Student: The target is a transcription termination/antitermination NusG family protein from Enterobacteriaceae.

Target sequence: MKGQKQFYLLQCSPHFHQSVLLQLSRSGIAYYNPVIRTFYKRRDCSAYRGQIMPMFPGYVFVLLDFEVVHPSCFTRMKNVYGLVSFGEYPAEVPLSVINEVALLNKSNFC

Starting binder: NEKRLKRADKAVKKNDKKLDKLYKKLKKAGSPSYTKKIVKAGFLLMVYFSEGKDPEETLKDFEDFIETIINKQ

Every structure and binding outcome discussed here is a computed prediction rather than a measurement.

With the starting binder as the template, what do G42A and I69V do together?

Tutor: G42, in the binder's second helix, only grazes target F56, while I69, in its third helix, rests on target P57. The mutant is predicted to bind worse, so the template stays. It has no reliable placement on the target, and either crowding at position 42 or reduced packing at 69 could be responsible.

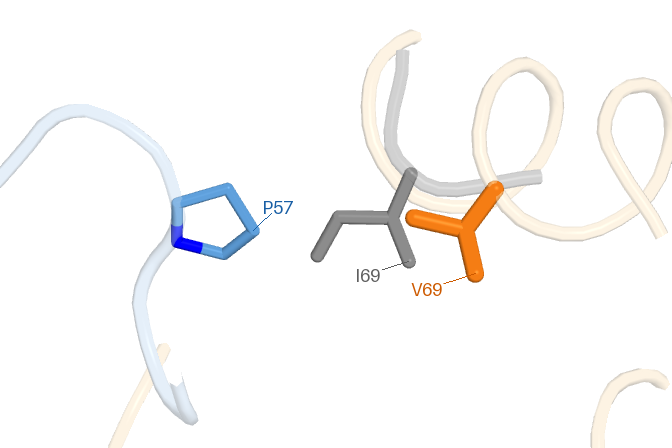
The binder's I69V substitution beside target P57, with the old side chain in gray, the new one in orange and the target in blue. Only one of the repeated predictions is pictured each time, with dashes for its possible hydrogen bonds; only those that persist from model to model count as bonds in the text.

Student: What about Y34L, in a binder loop?

Tutor: Y34 lies against target I36 and hydrogen-bonds to the backbone of target M55. Leucine is predicted to impair binding and is not kept. The bound arrangement is uncertain, but leucine has neither the ring nor the hydroxyl, so hydrophobic character alone may be insufficient here.

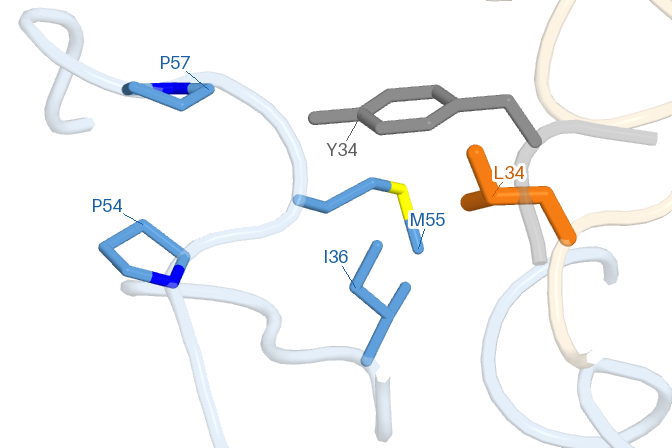
Binder substitution Y34L with target I36, P54, M55 and P57.

Student: F65Y adds just a hydroxyl. How does it fare?

Tutor: F65, in the third helix, contacts target P57. The substitution is computed to be favorable, and this mutant becomes the template. Tyrosine still touches P57, hydrogen-bonds to its backbone and also meets target Y59. The likely benefit is a polar anchor, since a proline's carbonyl can accept a hydrogen bond that phenylalanine cannot donate.

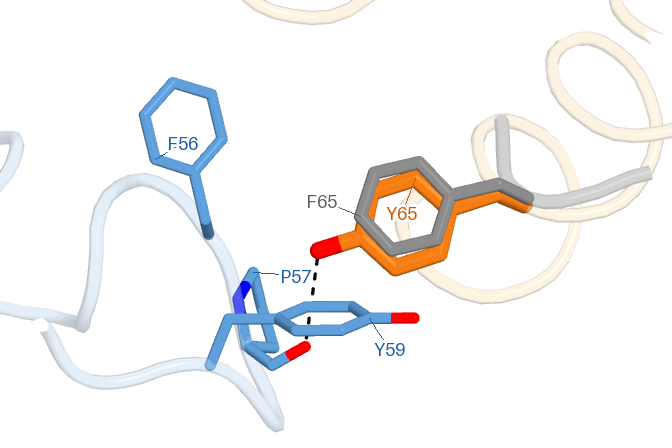
Binder substitution F65Y with target F56, P57 and Y59.

Student: And R4I combined with I69F?

Tutor: R4, in the first helix, leans on target F86, and I69 on target P57. Together the substitutions are predicted to be harmful, and both are dropped. No dependable complex emerges. Isoleucine may lack arginine's reach, or phenylalanine may be too bulky, but the effects cannot be separated.

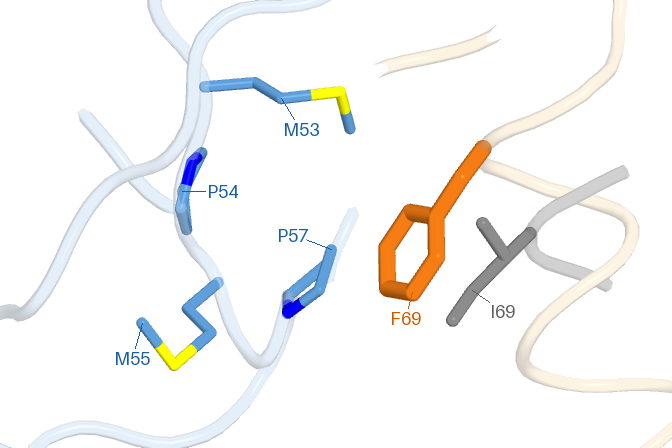
Binder substitution I69F with target M53, P54, M55 and P57.

Student: What happens with Y34I?

Tutor: In this template, Y34 sits against target I36 and M55 and hydrogen-bonds to the target backbone at P54 and M55. The mutant is predicted to bind far worse and is set aside. Its position on the target is unresolved, though a short, branched side chain presumably cannot replace tyrosine's flat surface and hydrogen bonding.

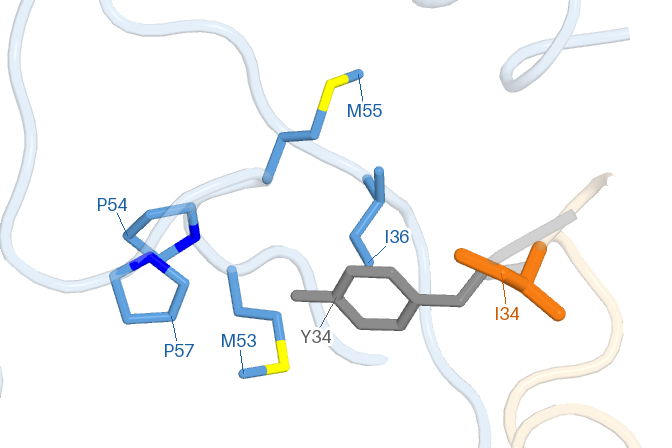
Binder substitution Y34I with target I36, M53, P54, M55 and P57.

Student: Suppose L5I is paired with Y34G?

Tutor: L5, in the first helix, only brushes target P94, S96 and V97, while Y34 has the contacts just described. This pair is computed to be strongly unfavorable, leaving the template unchanged. There is no trustworthy bound structure. Removing the tyrosine side chain is the likelier cause, given the other substitutions there, but L5I may contribute.

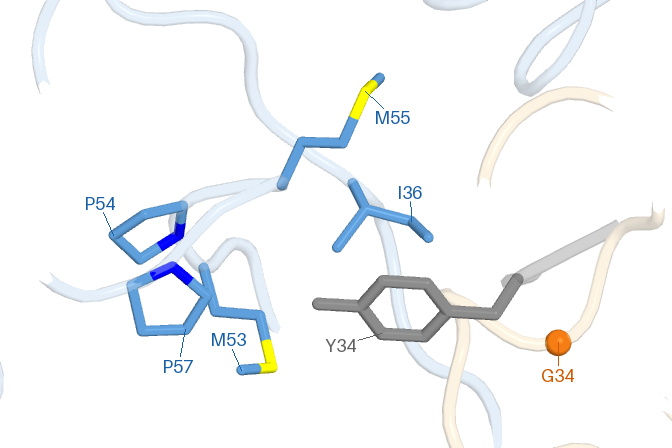
Binder substitution Y34G, laid onto the earlier design's pose, with target I36, M53, P54, M55 and P57.

Student: What does A41L do in the second helix?

Tutor: A41 makes only glancing contact with target L104. Leucine is predicted to improve binding and joins the template. It reaches E100, V101 and L104 on a target helix, probably filling space that alanine leaves empty. Even glutamate offers a nonpolar stretch of side chain for such packing.

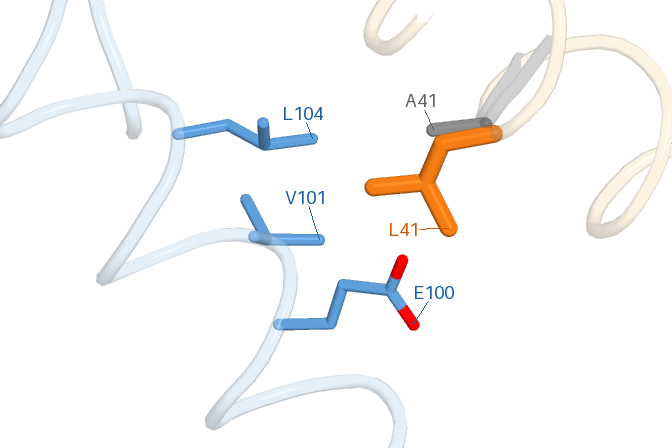
Binder substitution A41L with target E100, V101 and L104.

Student: How does Y65M compare with that template?

Tutor: Y65 hydrogen-bonds to the backbone of target P57 and rests against target Y59. Methionine is predicted to be very harmful, so tyrosine stays. The new side chain touches target F56 and Y59 but loses the hydrogen bond. Elsewhere, binder I69 gains contact with target M53, and binder L5 loses target P94. Flexible packing seems a poor replacement for an anchored ring.

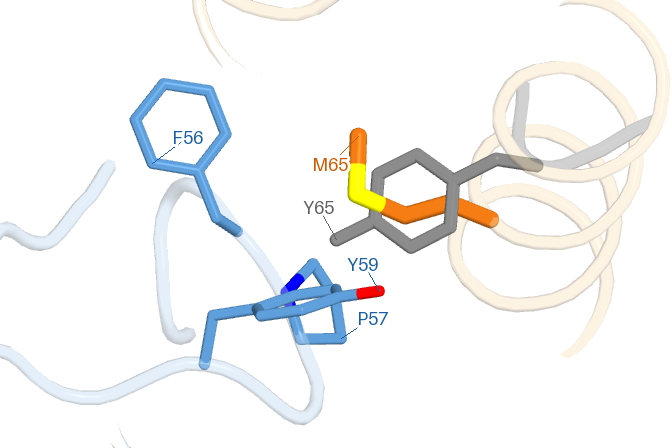
Binder substitution Y65M with target F56, P57 and Y59.

Student: What comes of S33G with L44K?

Tutor: S33, in a loop, touches target I36 and hydrogen-bonds to the backbone of target R37. L44, in the second helix, has no consistent target partner. The mutant is predicted to bind better, and both substitutions enter the template. G33 only skims those two target residues, while K44 forms a salt bridge with target E100. That charge pairing is a plausible reason, but glycine might also ease the loop's shape, and neither is tested alone.

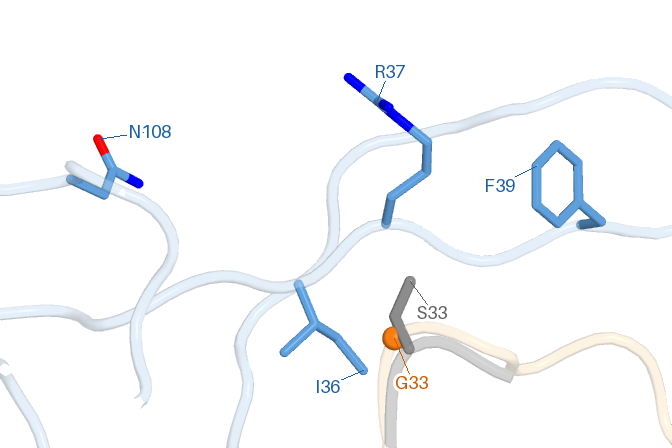
Binder substitution S33G with target I36, R37, F39 and N108.

Student: And the neighboring substitutions Y48F and F49V?

Tutor: Both lie in the second helix. Y48 contacts target F86 and P94 and hydrogen-bonds to the backbone of target E92, while F49 nestles among target L9, V84, A91 and V93. The combination is predicted to impair binding and is discarded. Of those partners, F48 retains only P94 and V49 only V84. Both the missing hydrogen bond and the thinner packing could matter.

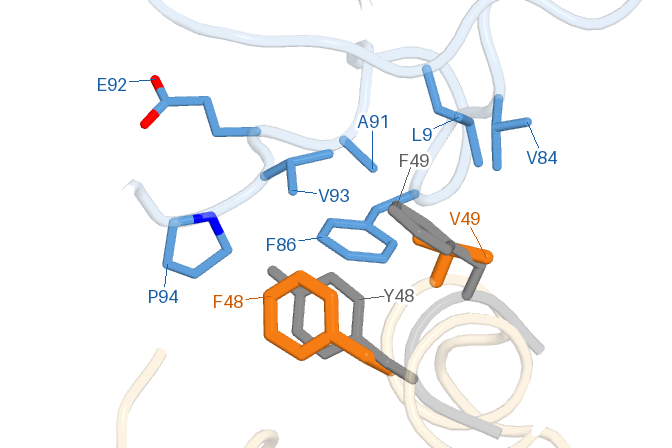
Binder substitutions F49V and Y48F with target L9, V84, F86, A91, E92, V93 and P94.

Student: What is the prediction for Y65V?

Tutor: Y65 still has its hydrogen bond to target P57 and its contact with target Y59. Valine is computed to be highly unfavorable and is not adopted. It makes no lasting target contact, probably because it is too short to span the gap.

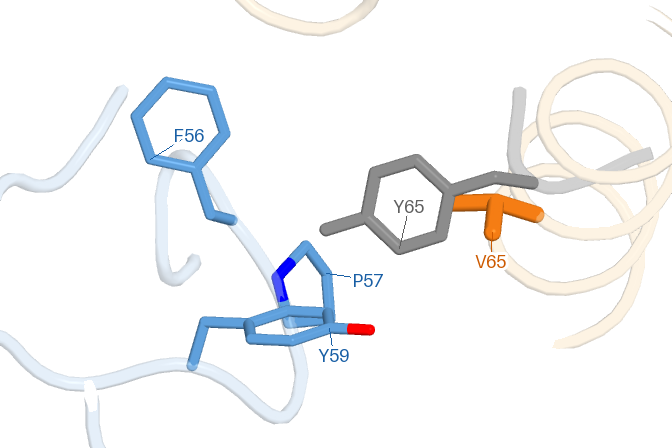
Binder substitution Y65V with target F56, P57 and Y59.

Student: How about S31L?

Tutor: S31 is a loop residue with no regular contact on the target. Leucine is predicted to be helpful, and the mutant becomes the template. L31 settles against target M53, although binder Y34 loses its hydrogen bond to the backbone of target M55. The new hydrophobic contact apparently outweighs that loss.

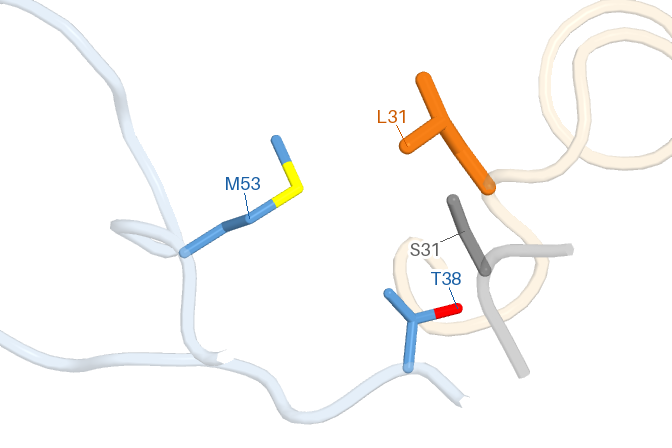
Binder substitution S31L with target T38 and M53.

Student: What if G33V accompanies Y48F?

Tutor: G33 lightly touches target I36, R37, T38, N108 and F109. Y48 lies on target F86 and P94 and bonds to the backbone of target E92. This mutant is predicted to bind worse, so the template holds. V33 now presses against target I36, R37 and T38, while F48 keeps the packing but loses the hydrogen bond. The missing hydroxyl may be the cost, or valine may strain the loop.

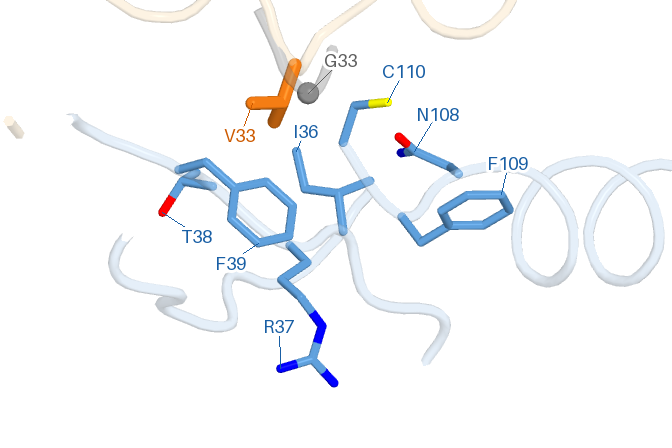
Binder substitution G33V with target I36, R37, T38, F39, N108, F109 and C110.

Student: What does F49A do by itself?

Tutor: Here F49 contacts target L9, V84, F86, A91 and V93. Alanine is predicted to impair binding severely and is rejected. It scarcely reaches target V84, S85 and F86, which likely leaves this hydrophobic patch poorly covered. Binder Y34 gains contact with target P57, evidently without compensating.

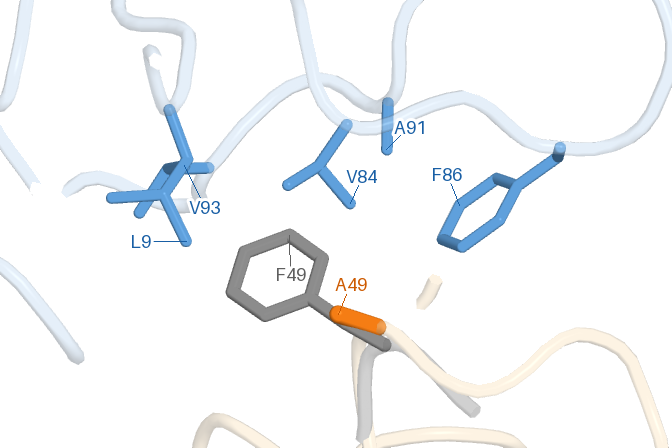
Binder substitution F49A with target L9, V84, F86, A91 and V93.

Student: And K37L together with E51P?

Tutor: K37, in the second helix, lies against target L104. E51, in a loop, touches target F86 and hydrogen-bonds to the backbone of target G87. The pair is predicted to be harmless but no improvement, so the template is retained. Both new residues keep the packing, although P51 loses the hydrogen bond. That bond may matter little, or the two effects may cancel.

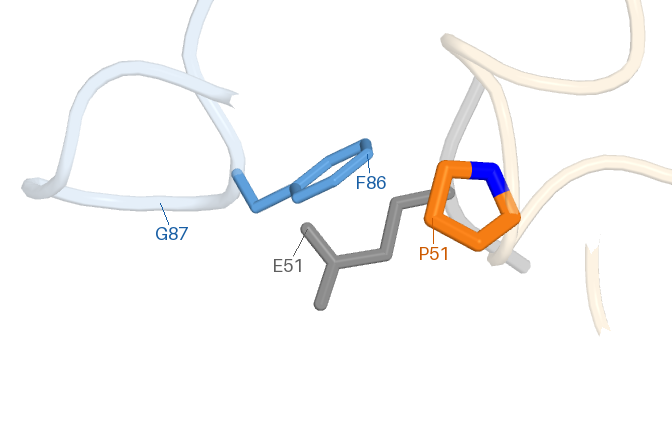
Binder substitution E51P with target F86 and G87.

Student: Where does F49G fall?

Tutor: F49 again starts among target L9, V84, F86, A91 and V93. Glycine is computed to be unfavorable, and phenylalanine stays. Only faint contacts with target V84, S85 and F86 remain, again suggesting lost hydrophobic packing. The contacts do not explain why the penalty is milder than with alanine.

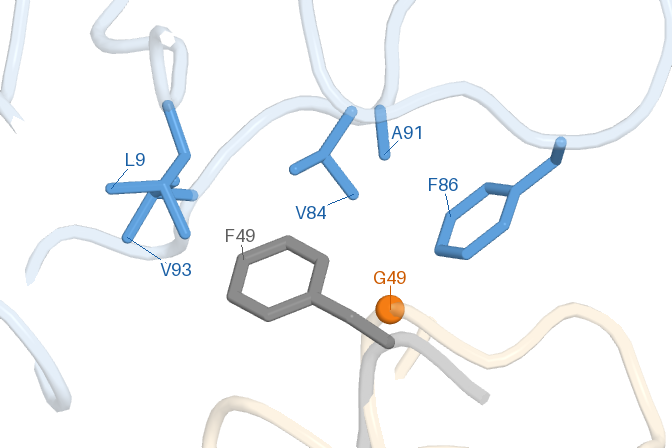
Binder substitution F49G with target L9, V84, F86, A91 and V93.

Student: What about L31V with I69E?

Tutor: L31 rests on target M53, and I69 on target P57. These substitutions are predicted to be harmful and are not carried forward. V31 merely grazes target T38, while E69 contacts target P14 and P57. Binder Y34 switches its hydrogen bond from target P54 to M55, binder I70 gains target P57, and binder L41 loses target F56. Shorter reach at 31 or a charge beside nonpolar prolines could each be responsible.

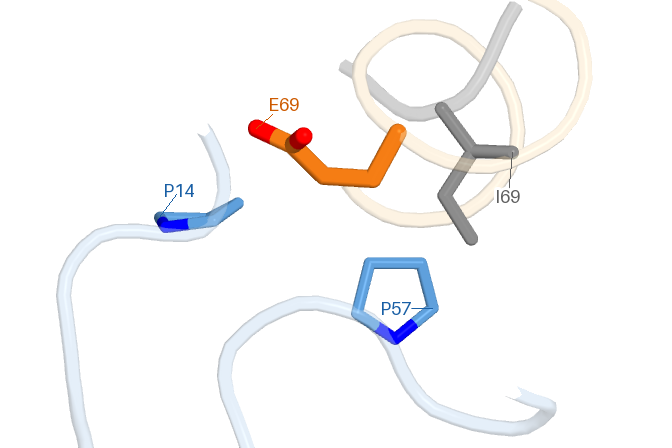
Binder substitution I69E with target P14 and P57.

Student: Which design is best overall?

Tutor: The template carrying S31L, S33G, A41L, L44K and F65Y. It is predicted to bind far better than the starting binder, and its interface is modelled with confidence.

Final sequence: NEKRLKRADKAVKKNDKKLDKLYKKLKKAGLPGYTKKIVKLGFKLMVYFSEGKDPEETLKDFEDYIETIINKQ

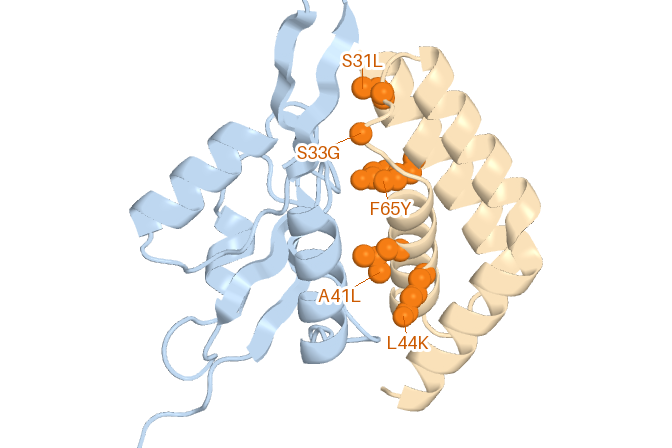
The whole final complex, with the target in pale blue, the binder in pale orange and side chains that differ from the start as orange spheres.

Student: What does this target want from a binder?

Tutor: The predictions favor broad hydrophobic packing secured by a few polar contacts. On the binder's second helix, that means a large aromatic at 49 for the patch around target L9, V84 and V93, and leucine at 41 against the target helix. Binder I38 and L45 add nonpolar contacts, though neither is varied. Tyrosine at 48, bonding to target E92, and lysine at 44, pairing with target E100, also appear favored, with evidence only from double mutants.

Beyond that helix, the predictions favor leucine at 31 against target M53, and tyrosines at 34 and 65, whose rings pack while their hydroxyls can reach the target backbone at P54 and P57. They argue against shrinking binder F49 or replacing either of those tyrosines with a nonaromatic residue. Isoleucine remains the safest choice at 69, although its alternatives all come with a second substitution.